# Mutating a nanobody against a polyketide cyclase family protein

The target is a polyketide cyclase/dehydrase/lipid transport protein from Actinomycetes.

Target sequence: MAVLNIHERSIPAQAEAVGELIDGLAGADDRLWPAPDWPRMRFDGPLAVGASGGHGPVRYQVVQYLPGRWVRFRFSAPRGFHGFHEFTVDPADGGSRLRHTIAMRLRGPARLTWPLAFRRLHDALLEEALDRAVRACGGAVATPARRSPYVRLLRLLVHR

Starting nanobody, numbered sequentially along the chain like the target: QVQLVESGGGLVQAGGSLRLSCAASGRTSTLRQMGWFRQAQGKEREFVATIGLYLGSKYYTNSVKGRFTISRDDATNTVYLQMNSLKPEDTAIYYCAAAKYFYGGLAYNEKYYDYWGQGTQVTVSS

Modelled complex:
């Protein structure tokens, strides 16, 4: 089962400013990842190719990194996630486009756990992360991301 | 093409404070990151703190967290290191460094910095 999941936001800031958010991931001043409401992103060393870590039950390794522009993580857990997720920054009219992409094939039980649970949590998390990116760059978010009742229930079950 | 000049060093008693300044001149529009390193006599140069020049993202070595604050004045291309609660082990030559790229999680490695100042002596007496 193939998955292509994309979240993106137009941000009224230079690509360098938005790129600074990507480079700050998992660091002490991480302004992109929406912790502590969501499990914090952490790695076993600095954000660099070869670093291993993840957030909560989702584990991955940095496999490509162009500072200020692109970071790609290859999944190592949960079992059955065969692929990657990544952040990219591109210049665009009036600012920049920040994009998060998952491209993977699902094997085994992941064909059920992704659409029923992980995708729902991921979609909520990423829209909150994009809101944080807009605010960190000095913009306003007119319609903040909201968690559905289903997402709120899933979060309780994961945190037990 | 970029020159860095540190100032603000000196002699201070333990528990005291100093504020270091690093003024950048030349082609400063190419810079993305500035930071501080220090070298105690007989030791390797070590990372202290660094700041991103677009969003002000800050990173510190563990031994200075809560005591040192890095900051930048966007109008003057000057980076500061406010050093509080100084200890004798903070005695070192402090170097300003600047990089053409923002290296995020790699910020503690001096090999990623393209430009260096001449250093300023900080001496903390017991």

Every structure and binding outcome here is a computed prediction, and none is an experimental measurement.

## Step 1: K58F, Y103F, G105K and Y108I

Together, K58F, Y103F, G105K and Y108I are predicted to weaken binding relative to the template, the best design so far, which here is the starting nanobody. In the template's CDR3, Y103 rests on target P67, Y108 rests on P46, and G105 grazes D23, P46 and L47. In CDR2, K58 just reaches target D29.

Aromatic rings stack well on proline, so losing the ring at 108 could hurt, as could putting a long lysine where glycine needs no room. The mutant cannot be placed reliably on the target, however, so these remain guesses. The template is unchanged.

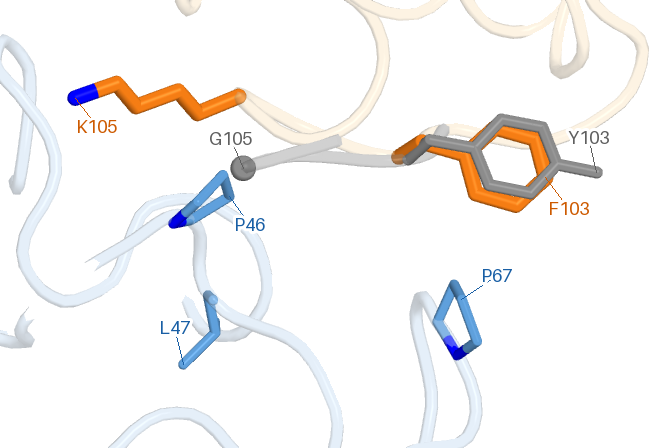
G105K and Y103F are laid onto the template's pose near target P46, L47 and P67, with old side chains in gray, new ones in orange and target residues in blue. Here and below, any dashes link polar atoms that lie close in one sampled model; the text follows the consensus of the predictions, so the two can differ.

## Step 2: R32K, G56K, S57G and F102Q

The combination of R32K, G56K, S57G and F102Q is a far poorer predicted binder. All four positions face an acidic stretch of target helix. In the template, R32 of CDR1 forms a salt bridge with E16, the backbones of G56 and S57 in CDR2 hydrogen bond to E20, and F102 of CDR3 lies against E20 and D23. The S57 side chain also packs against E20 and hydrogen bonds to it.

Lysine might seem suited to an acidic surface, but replacing G56 may distort the loop that holds E20. The mutant also gives up a hydroxyl and an aromatic ring. No dependable pose emerges to separate these effects, and the template stays.

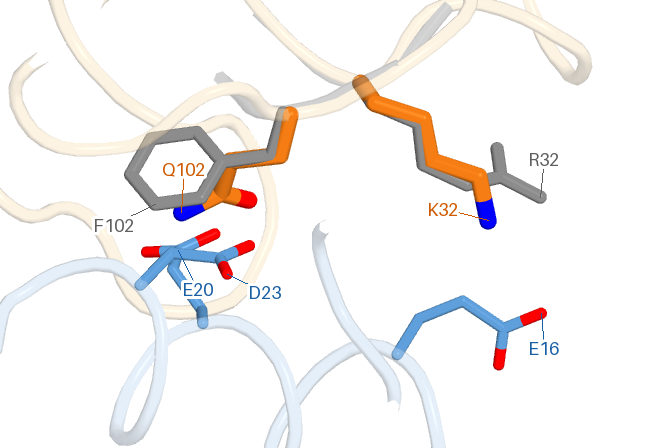
F102Q and R32K are laid onto the template's pose beside target E16, E20 and D23.

## Step 3: R32K, S57R, G104H and G105I

With R32K, S57R, G104H and G105I, the design underperforms in silico by a wide margin. Its position on the target is uncertain, so only the old contacts can guide us. Lysine keeps the charge of binder R32 but lacks the flat guanidinium group that pairs well with a glutamate such as target E16. Arginine is much larger than the S57 that sits against target E20. The CDR3 glycines, 104 and 105, both skim target D23, and bulkier residues may crowd that surface or restrict the loop. None of these mutations is kept.

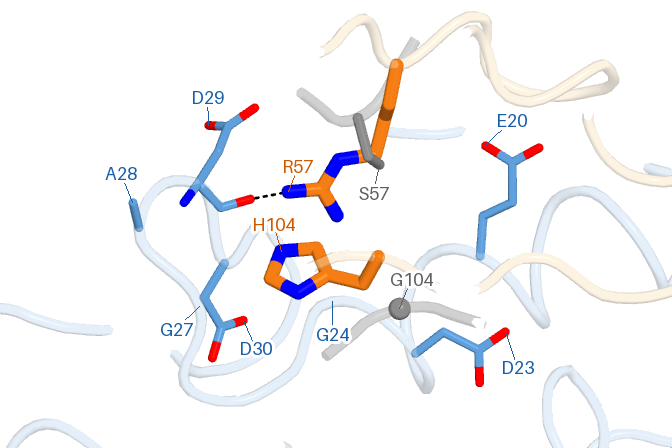
S57R and G104H are shown with target E20, D23, G24 and D29.

## Step 4: Y108F

Y108F probably weakens predicted binding, although the result is uncertain. This CDR3 residue packs against target P46 as either tyrosine or phenylalanine. Only the hydroxyl is removed, and the contacts do not explain why that would matter. The template keeps Y108.

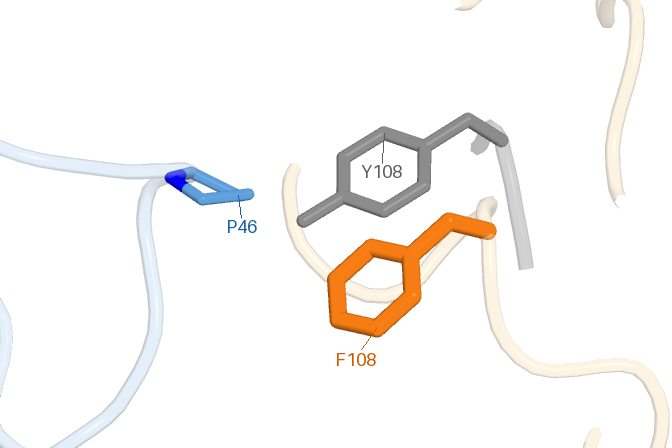
Y108F is shown beside target P46.

## Step 5: K58T

The calculation disfavors K58T. Binder K58 makes only glancing contact with target D29, yet the threonine mutant has no trustworthy pose. Lysine may supply a longer-range attraction to the acidic surface, or the branched threonine may suit the shape of CDR2 less well. Since this mutation is made alone, it shows that a residue with little direct contact can still matter to the prediction. K58 stays.

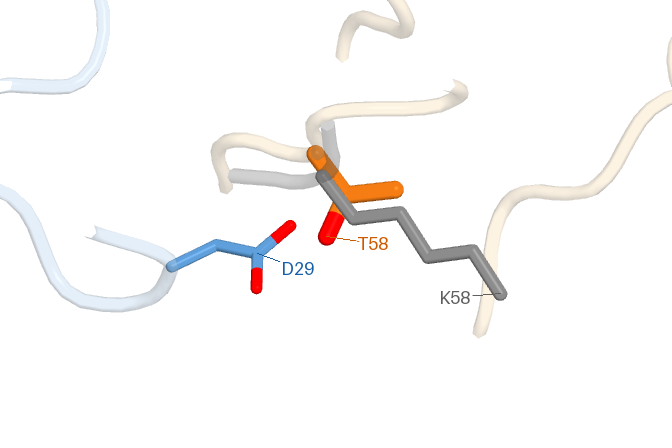
K58T is shown next to target D29.

## Step 6: T30S, Y54F, S57R and L106S

Introducing T30S, Y54F, S57R and L106S is predicted to weaken binding greatly. In the template, T30 of CDR1 has no consistent contact. Y54 of CDR2 covers target E16 and A17 while its backbone hydrogen bonds to E20, S57 also holds E20, and L106 of CDR3 leans on target A48.

The mutant settles into no reliable arrangement. S57R is now common to two large losses, perhaps because arginine is too bulky here or is repelled by the nearby target R31. Neither step isolates it, and the starting design remains the template.

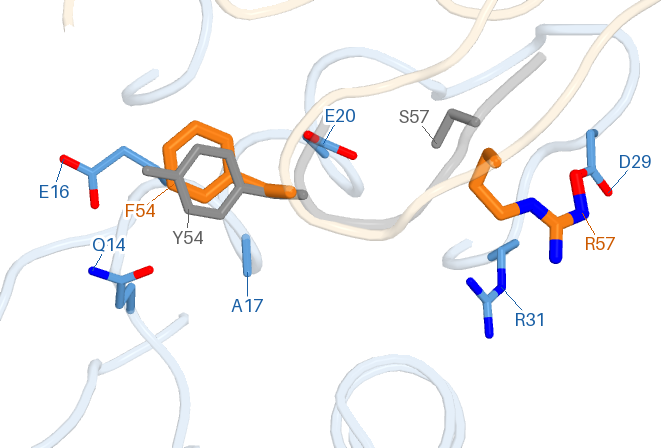
Y54F and S57R are shown with target E16, A17, E20, D29 and R31.

## Step 7: Y54F, S57L, Y101N and L106S

The design carrying Y54F, S57L, Y101N and L106S is a better predicted binder and becomes the template. Binder F54 keeps the tyrosine's packing on target E16 and A17 and its backbone bond to E20. L57 gives up the serine's side-chain hydrogen bond to E20 but retains the backbone one, and its packing now extends from E20 to D29 and R31. Charged side chains have nonpolar stems, and leucine can lie against them.

Nearby, the backbone of binder G56 gains a hydrogen bond to target R31, and binder Y59 settles onto G27. Binder K58 also comes close to the like charge of R31, a possible cost. In CDR3, N101 brushes target P67, where the tyrosine had no steady contact, and S106 trades packing on A48 for a hydrogen bond to the backbone of L47.

Y54F and L106S also appear in step 6, so they do not rule out a good prediction. The broader CDR2 contact makes L57 a plausible source of the gain, though it is not tested alone.

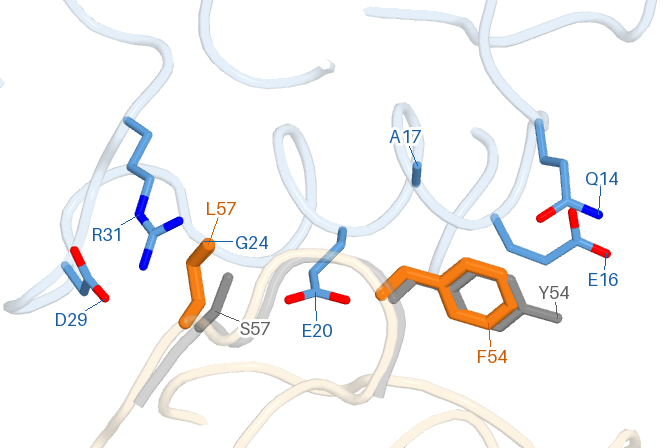
Y54F and S57L are shown against target E16, A17, E20, D29 and R31.

## Step 8: Y59R

Y59R underperforms the new template in silico. In CDR2, Y59 lays its ring on target G27 and hydrogen bonds to the backbone of G24. Arginine only grazes D23, G24 and G27. Binder G56 loses its backbone bond to target R31, and K58 moves away from that residue.

Glycine leaves the target's backbone exposed, which likely suits a flat ring better than a flexible, charged chain, even with an aspartate close by. Y59 is retained.

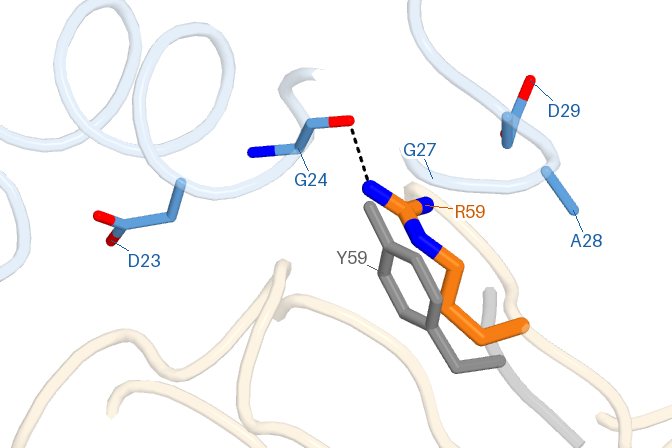
Y59R is shown near target D23, G24 and G27.

## Step 9: T30G, Q33S, L57N and N101Y

Taken together, T30G, Q33S, L57N and N101Y are disfavored by the calculation. The CDR1 positions, 30 and 33, have no lasting target contact before or after. Binder N57 still packs on target E20 and keeps the backbone bond to it, but it exchanges leucine's packing on D29 and R31 for a hydrogen bond to R31. The bond from binder G56 to R31 disappears as well.

Restoring Y101 gives fuller contact with target P67, yet the set still loses. This fits a preference for nonpolar coverage at 57, without proving it. The template stands.

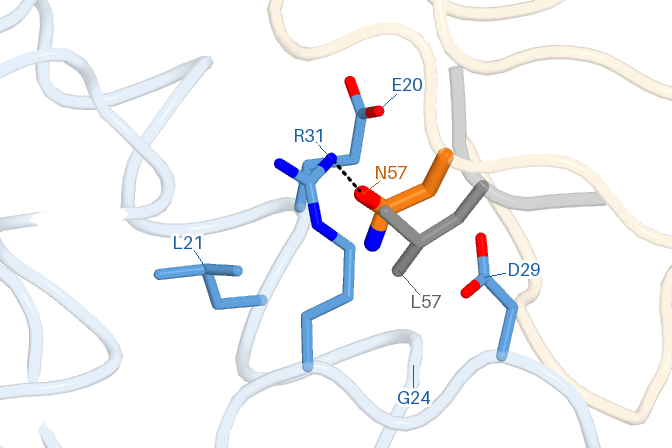
L57N is shown among target E20, D29 and R31.

## Step 10: F54M and G105F

Pairing F54M with G105F yields a poorer predicted binder. M54 preserves the contacts with target E16, A17 and E20 and adds packing on E20. F105 just touches target G27, whereas the glycine skimmed D23 and P46. Elsewhere, binder Y59 gains packing on target A28, N101 on P67 and S106 on P46.

These added contacts do not explain the loss. A flexible methionine may cost more to fix in place than a ring, or CDR3 may need glycine's conformational freedom. Neither mutation is carried forward.

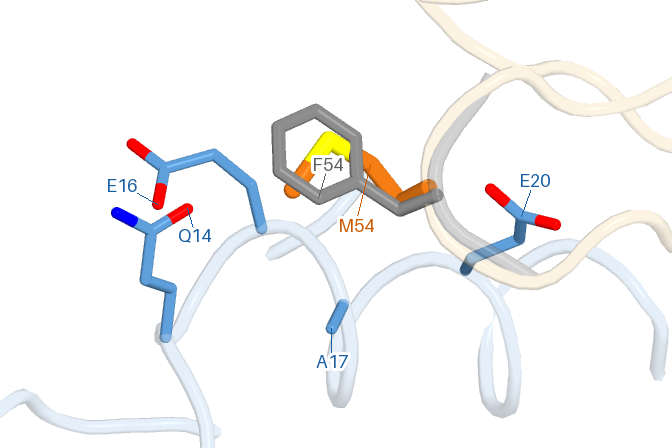
F54M is shown beside target Q14, E16, A17 and E20.

## Step 11: S106L and A107S

S106L and A107S are predicted to strengthen binding, and both enter the template. Binder position 106 returns to leucine, giving up the hydrogen bond to the backbone of target L47. It now packs on P46, rather than on A48 as it did at the start. Position 107 makes no steady contact as either alanine or serine, while binder Y59 extends onto target A28.

Covering a nonpolar proline may be worth more than an exposed hydrogen bond that competes with water. S107 could also influence the loop's shape, so the credit belongs to the pair.

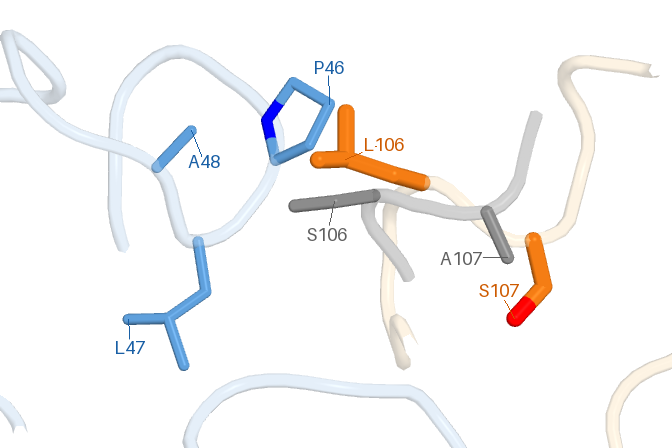
S106L and A107S are shown near target P46, L47 and A48.

## Step 12: R32Y and F102W

The calculation strongly disfavors R32Y with F102W. Binder R32 packs on target E16 and forms a salt bridge with it, whereas Y32 hydrogen bonds to D23 instead. Binder F102 lies on target E20 and D23, whereas W102 sits on P67, G68 and R69. Binder Y103 loses its contact with P67, and L106 its contact with P46.

The nanobody appears to have shifted on the target. Loss of the charge pair, the larger ring or both could be responsible. The template keeps R32 and F102.

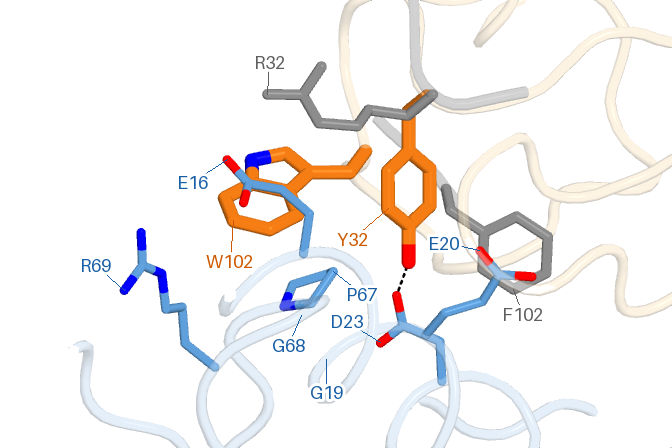
F102W and R32Y are shown with the old binder laid onto the new pose, near target E16, E20, D23, P67 and R69.

## Step 13: L55K, K58Y, F102I and G105V

Predicted binding falls sharply with L55K, K58Y, F102I and G105V. In the template, L55 of CDR2 nestles among target A17, E20, L21 and C137, and its backbone hydrogen bonds to E20 and R31. Burying a lysine in this largely nonpolar spot would likely be costly.

The other mutations replace K58, whose backbone bonds to target D29, remove the F102 ring from E20 and D23, and add a branched side chain near P46. With no credible pose for the mutant, the loss cannot be apportioned. The template is unchanged.

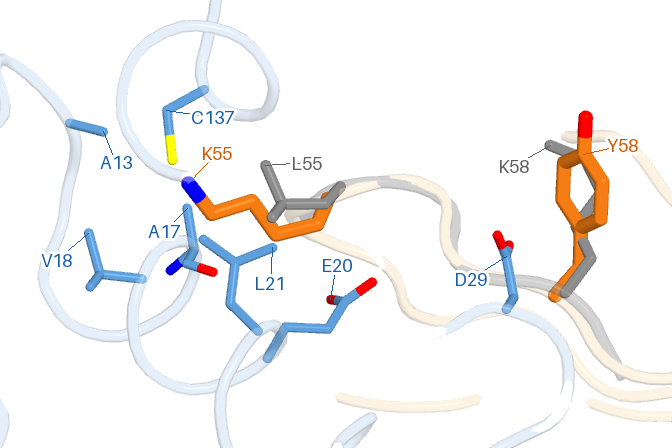
L55K and K58Y are laid onto the template's pose near target A17, E20, L21, D29 and C137.

## Step 14: T30N, Q33S, F54V and L57S

A design with T30N, Q33S, F54V and L57S underperforms in silico. Binder positions 30 and 33 again form no steady contacts. V54 reaches the same target residues as phenylalanine, though with a smaller side chain. S57 recovers its side-chain hydrogen bond to target E20 but no longer covers D29 and R31.

Binder Y59 gains a hydrogen bond to the backbone of target G24 while leaving A28, and G56 loses its bond to R31. As in step 9, a polar residue at 57 accompanies a looser hold on this target loop. These mutations are dropped.

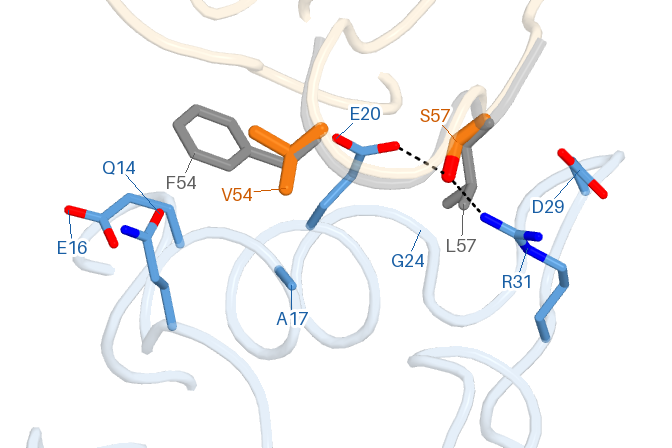
L57S and F54V are shown with target E16, A17, E20, D29 and R31.

## Step 15: Q33S

On its own, Q33S outperforms the template in silico and is kept. Neither glutamine nor serine at this CDR1 position makes steady contact with the target, so the contacts offer no explanation. An indirect effect on the neighboring binder R32 or on loop packing is possible. The same mutation is part of the losing sets in steps 9 and 14, a reminder that a group's outcome need not apply to each member.

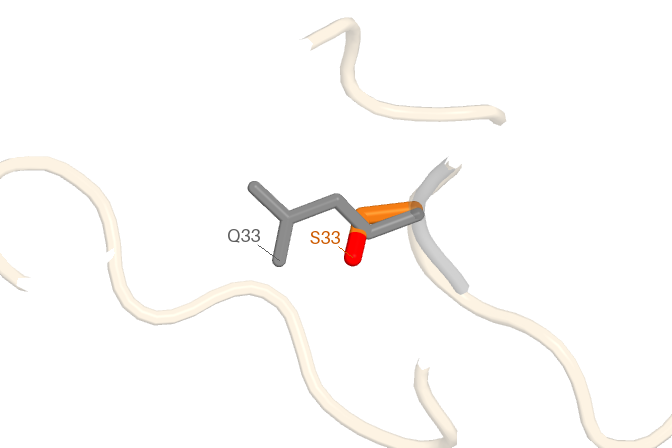
Q33S is shown with no target residue close enough to be drawn.

## The final design

The best design overall carries Q33S, Y54F, S57L, Y101N and A107S. It is a far better predicted binder than the starting nanobody, and its interface is modelled with confidence.

Final sequence: QVQLVESGGGLVQAGGSLRLSCAASGRTSTLRSMGWFRQAQGKEREFVATIGLFLGLKYYTNSVKGRFTISRDDATNTVYLQMNSLKPEDTAIYYCAAAKNFYGGLSYNEKYYDYWGQGTQVTVSS

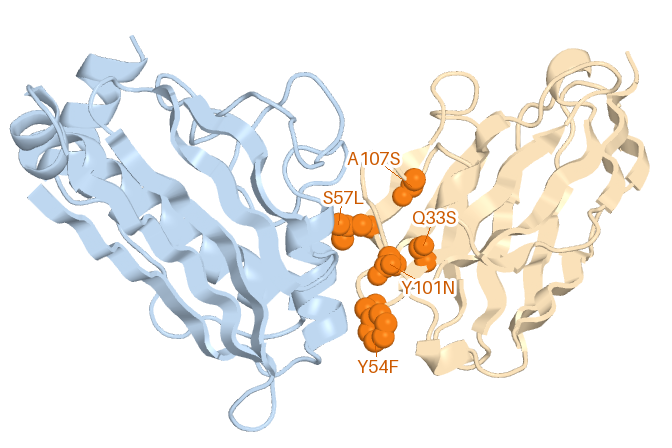
The final complex is shown with the target in pale blue, the binder in pale orange and the side chains that differ from the start as orange spheres.

## What this target wants from a binder

The predictions favor an interface centered on CDR2. The backbone of binder residues 54 to 57 hydrogen bonds to target E20, and that of 55, 56 and 58 engages R31 or D29. The favored side chains are an aromatic ring at 54 over Q14, E16 and A17, leucine at 55 against A17, L21 and C137, and glycine at 56. Leucine at 57 spans E20, D29 and R31, and tyrosine at 59 covers G27 and A28. Lysine is preferred to threonine at 58, and the best design keeps it despite its closeness to target R31.

Around this core, the predictions favor keeping binder R32 paired with target E16 and F102 against E20 and D23. Binder N101 and Y103 meet target P67, and L106 covers P46. Serine is favored at 33 for reasons the contacts leave open, and tyrosine is tentatively preferred at 108.

Although the site is acidic, no design that adds positive charge is favored. The calculations argue against arginine at 59 and, less directly, against charged residues at 55 to 57, polar replacements for L57, and bulk at the CDR3 glycines 104 and 105. Those last cautions rest on mutations made in groups. Overall, the predictions favor holding E20 with backbone hydrogen bonds and covering the surrounding surface with leucines and aromatic rings.